The target is a glyoxalase from Alphaproteobacteria.

Target sequence: MFDNIHFQSIGVVDMIRARDFYRDILGFEVERDNPHGEGRWIFMALPGARTLLHFDQQDRLTPQDKPALILATGDVDAACEVLRGRGVEPLNGPSDAPWEPGIRWAMIHDSEGNLILLQTKGGS

Starting minibinder sequence: NERLRELKAYLKKLEDYMADALEKMEAIRASGKNDDASQRSIKILGWMYRMSKQEANRVRVEIAEEEQ

In silico complex, binder last:
């Protein structure tokens, strides 16, 4: 029936600031960045990923009580060290996830203030 | 049965973690602080609480199944 999540939207305030953060800090690639109607289309993806991240521009972020995006990594601690070197200090962690044995996690903000969860990949 | 004991111990850890998160959130609210750092802490603690609660509910189901 379905074979892929084509894209997921995330709220941003400054389209260019977000594009640069996701590209330069988080290692996403720009898949699309062009005018569309009276707005702009920006779609980004991690290298090798099929699912796109779409930026939904807002005047201000909608309040959220959960992570806006969850990124899997093979090593959360190493990822946090890279991010620190790029000027991003984790808000929480890295630490063990009590809700899932064997999983490590950390939380950061993106350039827009979205909560981004970084966690160990699930079992394979 | 060893699996049942392990499940109950795991549930206890989850419940203690949830209680600790609630206590910390309440302490922040009682302090009267409403700055950005305090609001971020409440949101992160709330998310940690909800993730732990979801897992505790799954573990409770497993315990009930194991006791049959």

All structures and binding effects here are computed predictions, not laboratory measurements.

## Mutant 1: position 55

The first substitution is Glu55 to Arg, in the binder's second helix. Predicted affinity for the target improves greatly. The starting design cannot be placed reliably on the target, whereas Arg55 lies against target Trp99 and hydrogen-bonds to its backbone. Arginine can donate a hydrogen bond to a carbonyl, as glutamate cannot, which may help anchor this loop. The mutant becomes the parent sequence.

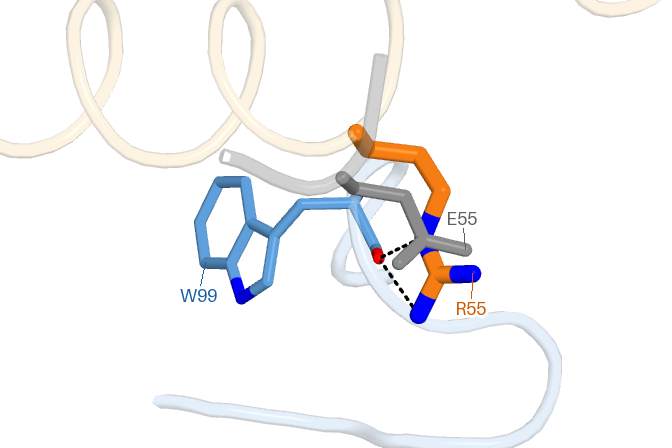
Glu55 to Arg beside target Trp99, with the old side chain gray, the new one orange and target residues blue. In every panel, a dashed line is a polar contact in that particular model; only those that persist from model to model count as bonds in the text.

## Mutant 2: position 10

Consider Tyr10 to Leu, in the binder's first helix, which is predicted to weaken binding severely. Tyrosine rests on target Pro101 and hydrogen-bonds to the backbone of Pro98; leucine makes no lasting contact. Binder Trp47 also loses target Trp105. The shorter side chain probably cannot reach the loop, and Tyr10 stays.

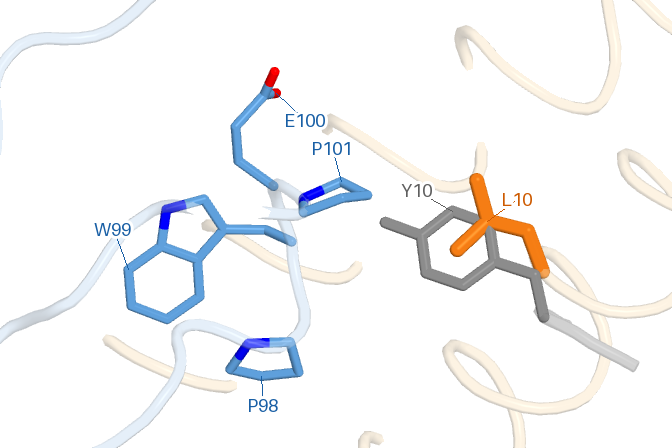
Tyr10 to Leu beside the target loop from Pro98 to Pro101.

## Mutant 3: position 40

Versus the parent sequence, Arg40 to Leu is predicted to bind far worse. Arginine, in the second helix, touches target His109, and leucine adds target Leu91 and Leu115. These extra nonpolar contacts look favorable and do not explain the decline. The substitution is discarded.

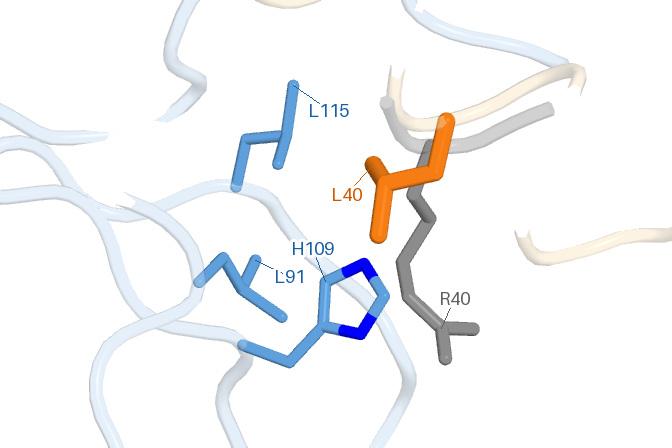
Arg40 to Leu with target Leu91, His109 and Leu115.

## Mutant 4: positions 48 and 55

This mutant combines Met48 to Arg with Arg55 to Glu. Computed affinity falls sharply. In the parent sequence, Met48 lies against target Trp99 and Trp105 while Arg55 holds the Trp99 backbone; the mutant has no dependable binding orientation. Restoring the starting glutamate could be enough to cause this, so Arg48 cannot be judged separately. Neither substitution is kept.

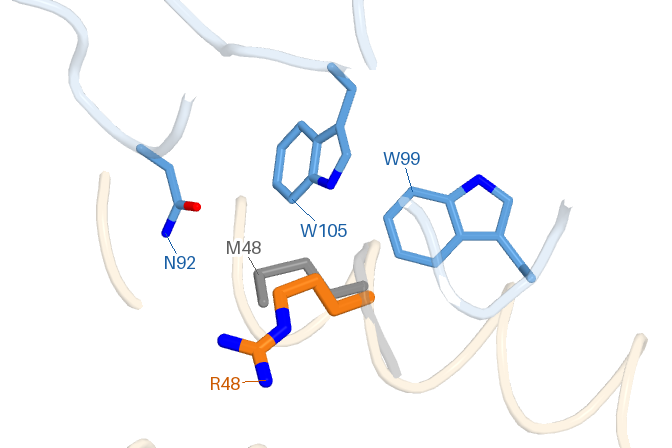
Met48 to Arg, overlaid on the parent's pose, with target Asn92, Trp99 and Trp105.

## Mutant 5: positions 40 and 47

Consider Arg40 to Thr together with Trp47 to Phe, a pair that improves modelled binding. Thr40 keeps target His109 and adds Leu91. Phe47 gives up target Lys66 but retains Pro67, Trp99, Trp105, Met107 and Leu117, a nonpolar patch well suited to an aromatic ring. Either substitution, or both, could supply the gain. Both enter the parent sequence.

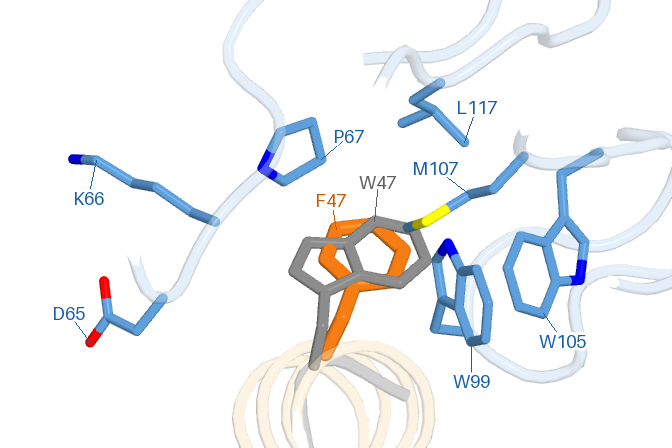
Trp47 to Phe with target Lys66, Pro67, Trp99, Trp105, Met107 and Leu117.

## Mutant 6: position 43

Compared with the new parent sequence, Lys43 to Arg is expected to bind about equally well. Lysine only grazes target Gln64 and Leu115, while arginine meets Pro63 and hydrogen-bonds to the Gln64 backbone. A new hydrogen bond need not bring a net gain, since it often replaces one to water. Lys43 stays.

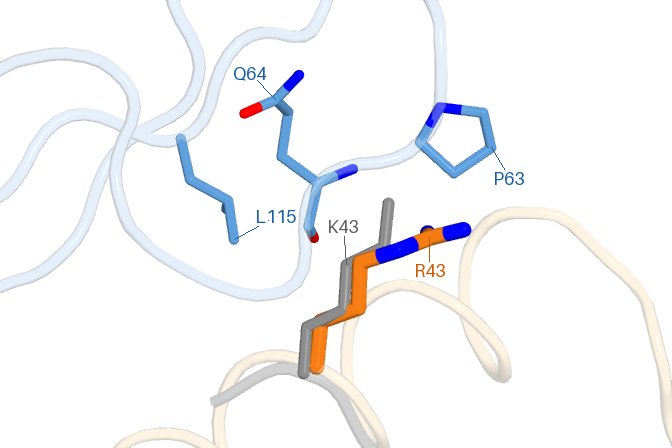
Lys43 to Arg with target Pro63, Gln64 and Leu115.

## Mutant 7: position 47

The next substitution is Phe47 to Asn. Predicted affinity drops steeply. Phenylalanine covers the target's nonpolar patch around Trp105 and Met107, and with asparagine the binder can no longer be positioned with confidence. A small polar amide is presumably a poor partner for this surface. Phe47 is retained.

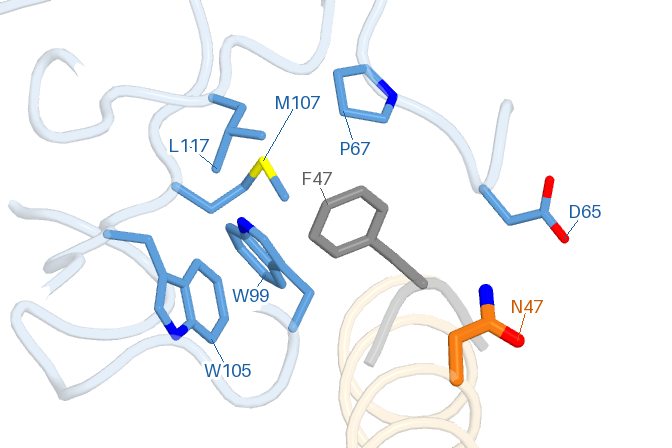
Phe47 to Asn with target Pro67, Trp99, Trp105, Met107 and Leu117.

## Mutant 8: position 43

Consider Lys43 to Thr, which is predicted to worsen binding. In place of lysine's glancing contacts, threonine hydrogen-bonds to the backbone of target Gln64 and touches Asp65. Elsewhere, binder Phe47 gains target Lys66 but loses Trp99 and Trp105, and binder Tyr17 also loses Trp99. A short side chain engaging this loop may draw the binder away from the tryptophans. The parent sequence stands.

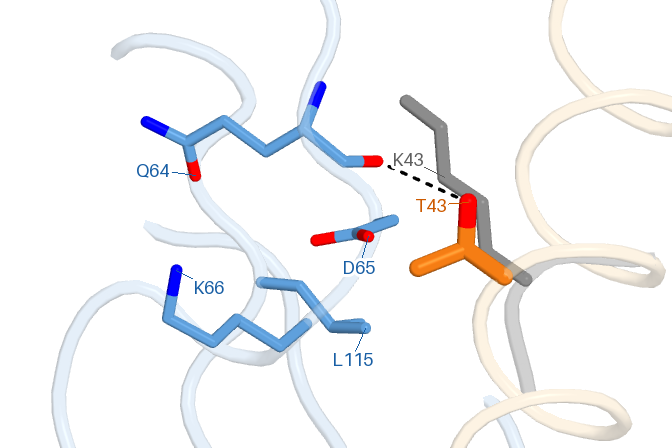
Lys43 to Thr with target Gln64, Asp65, Lys66 and Leu115.

## Mutant 9: position 17

Against the parent sequence, Tyr17 to Phe binds worse in the prediction. This first-helix tyrosine touches target Pro98 and Trp99, whereas phenylalanine reaches only Pro98. The hydroxyl group appears useful, although it forms no evident hydrogen bond to the target and the lost contact need not be the cause. Tyr17 stays.

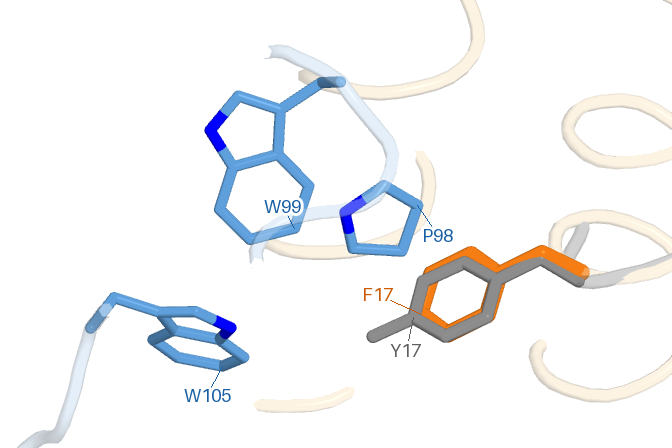
Tyr17 to Phe with target Pro98, Trp99 and Trp105.

## Mutant 10: position 47

Here the substitution is Phe47 to Met. Modelled affinity is much lower. Methionine still meets target Pro67, Trp99, Trp105 and Met107, but no longer Leu117. Nonpolar character alone seems insufficient: a broad, rigid ring probably fills this site better than a flexible chain. The mutant is set aside.

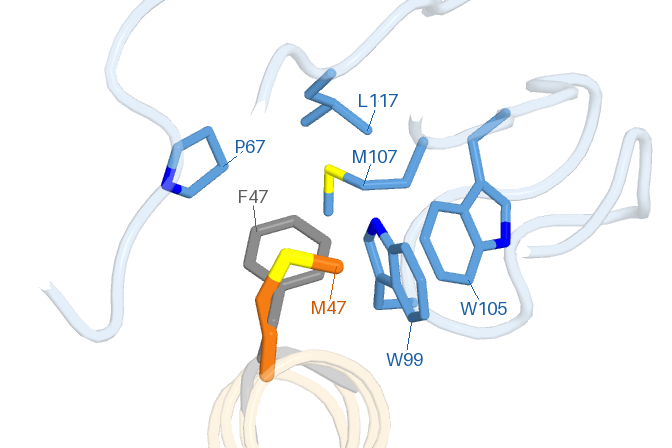
Phe47 to Met with target Pro67, Trp99, Trp105, Met107 and Leu117.

## Mutant 11: position 55

Take Arg55 to Val, which is expected to weaken binding greatly. Valine still touches target Trp99, but its side chain cannot hydrogen-bond to the backbone. Binder Met48 gains target Pro98, while binder Tyr17 and Phe47 lose target Trp99 and Trp105, respectively. Together with mutant 1, this suggests that the position needs a long hydrogen-bond donor. Arg55 is kept.

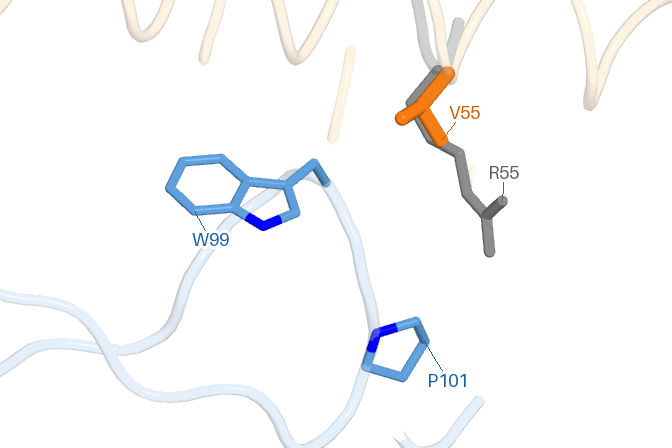
Arg55 to Val with target Trp99 and Pro101.

## Mutant 12: position 48

Versus the parent sequence, Met48 to Ala is predicted to bind better. Alanine touches target Trp99 and Trp105, just as methionine does. Its small, helix-favoring side chain may let the second helix settle more comfortably against these bulky rings. Binder Tyr17 loses target Trp99, so that contact is apparently dispensable here. Ala48 joins the parent sequence.

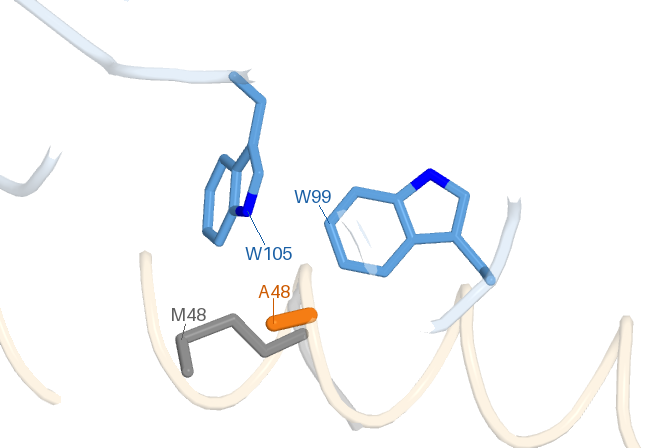
Met48 to Ala with target Trp99 and Trp105.

## Mutant 13: position 43

Lys43 to Arg returns, now alongside Ala48. Computed affinity is essentially unchanged. Arginine trades lysine's faint contacts with target Gln64 and Leu115 for Pro63, this time without a hydrogen bond, and binder Phe47 loses target Trp105. The long, basic side chains again seem interchangeable, and Lys43 remains.

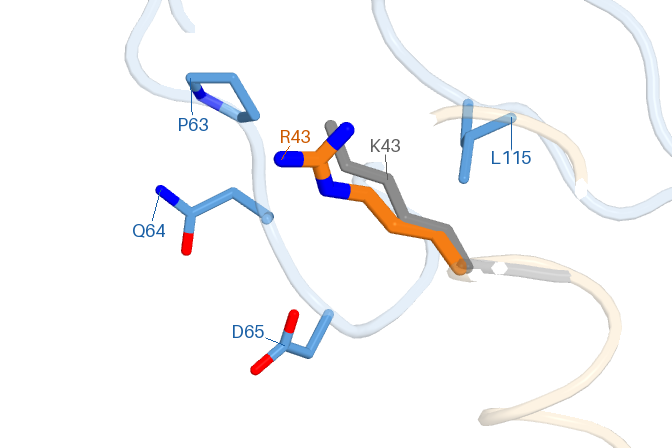
Lys43 to Arg with target Pro63, Gln64, Asp65 and Leu115.

## Mutant 14: positions 44 and 47

Consider Ile44 to Leu with Phe47 to Trp, which together worsen predicted binding. Leu44 keeps target Leu91, Asn92 and Met107 but exchanges Trp105 for Leu115. Trp47 gains target Lys66 and loses Trp99. Each position thus gives up a target tryptophan, which may matter, but their effects cannot be separated. Neither is carried forward.

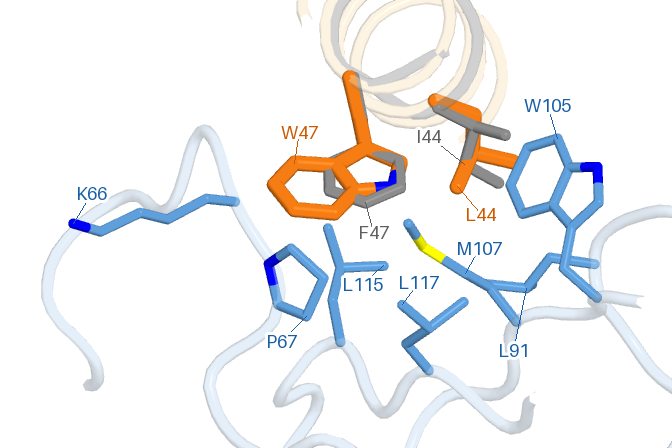
Ile44 to Leu and Phe47 to Trp with target Lys66, Pro67, Leu91, Trp105, Met107, Leu115 and Leu117.

## Mutant 15: position 40

Relative to the parent sequence, Thr40 to His is expected to bind worse. Histidine keeps target His109 but loses Leu91, and binder Ile44 loses target Met107. Since leucine also fares poorly here despite reaching Leu91, threonine's compact shape may count for more than that contact. Thr40 stays.

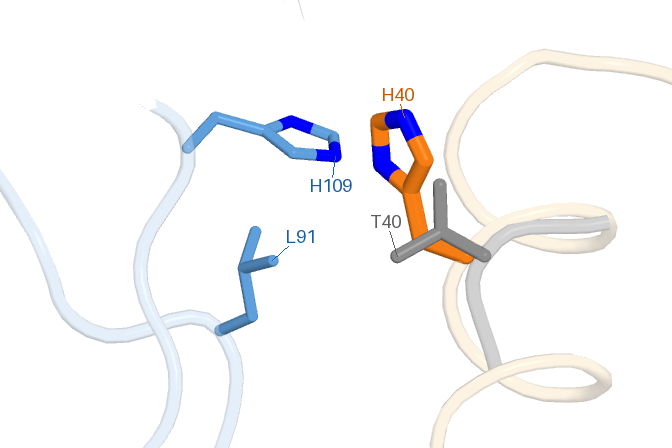
Thr40 to His with target Leu91 and His109.

## Mutant 16: position 10

This mutant carries Tyr10 to Phe. Predicted affinity holds about level. Phenylalanine stays against target Pro101 but lacks the hydrogen bond to Pro98, while binder Leu14 and Ala48 lose target Pro98 and Trp99, respectively. Set beside the leucine of mutant 2, this suggests that the ring matters more than its hydroxyl group. The parent sequence keeps Tyr10.

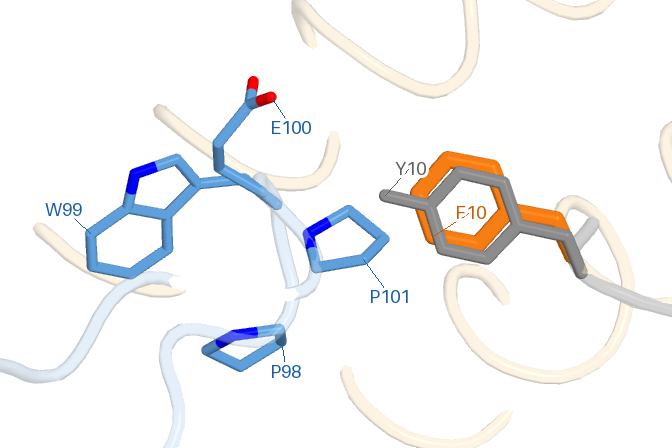
Tyr10 to Phe beside the target loop from Pro98 to Pro101.

## What the target favors

The best design overall is mutant 12, which is predicted to bind far better than the start and has a confidently modelled interface. It carries Arg40 to Thr, Trp47 to Phe, Met48 to Ala and Glu55 to Arg.

Final sequence: NERLRELKAYLKKLEDYMADALEKMEAIRASGKNDDASQTSIKILGFAYRMSKQRANRVRVEIAEEEQ

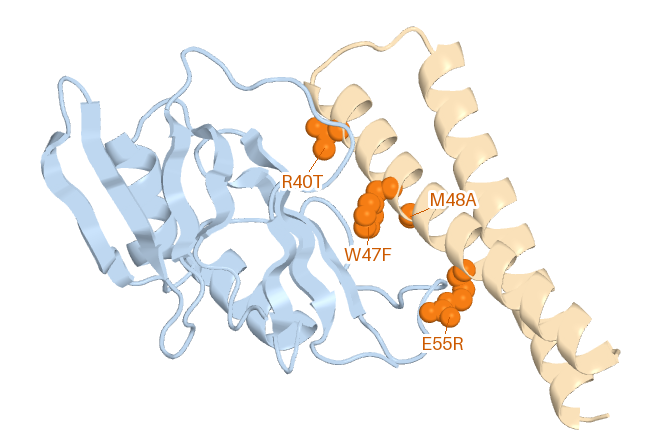
The final complex, with the target pale blue, the binder pale orange and side chains that differ from the start as orange spheres.

The predictions favor a second helix that fits closely against the target's nonpolar strand surface and neighboring Trp99 loop. At its center, binder position 47 calls for an aromatic ring, with phenylalanine in the best combination, flanked by Ile44 and a small alanine at 48. Compact threonine suits position 40, beside target Leu91 and His109. Arginine is strongly favored at 55, where it bonds to the target's Trp99 backbone. Binder Arg50 bonds to the backbone of target Asp65 and binder Met51 touches target Trp99, although neither is varied.

On the first helix, the predictions favor aromatic rings against the target's prolines: tyrosine or phenylalanine at 10 and tyrosine at 17, with Leu14 between them also touching target Pro98. Back on the second helix, position 43 accepts lysine or arginine, while threonine is disfavored, as is histidine at 40. The single substitutions most worth avoiding, by their predicted cost, are leucine at 10 or 40, asparagine or methionine at 47, and valine or glutamate at 55.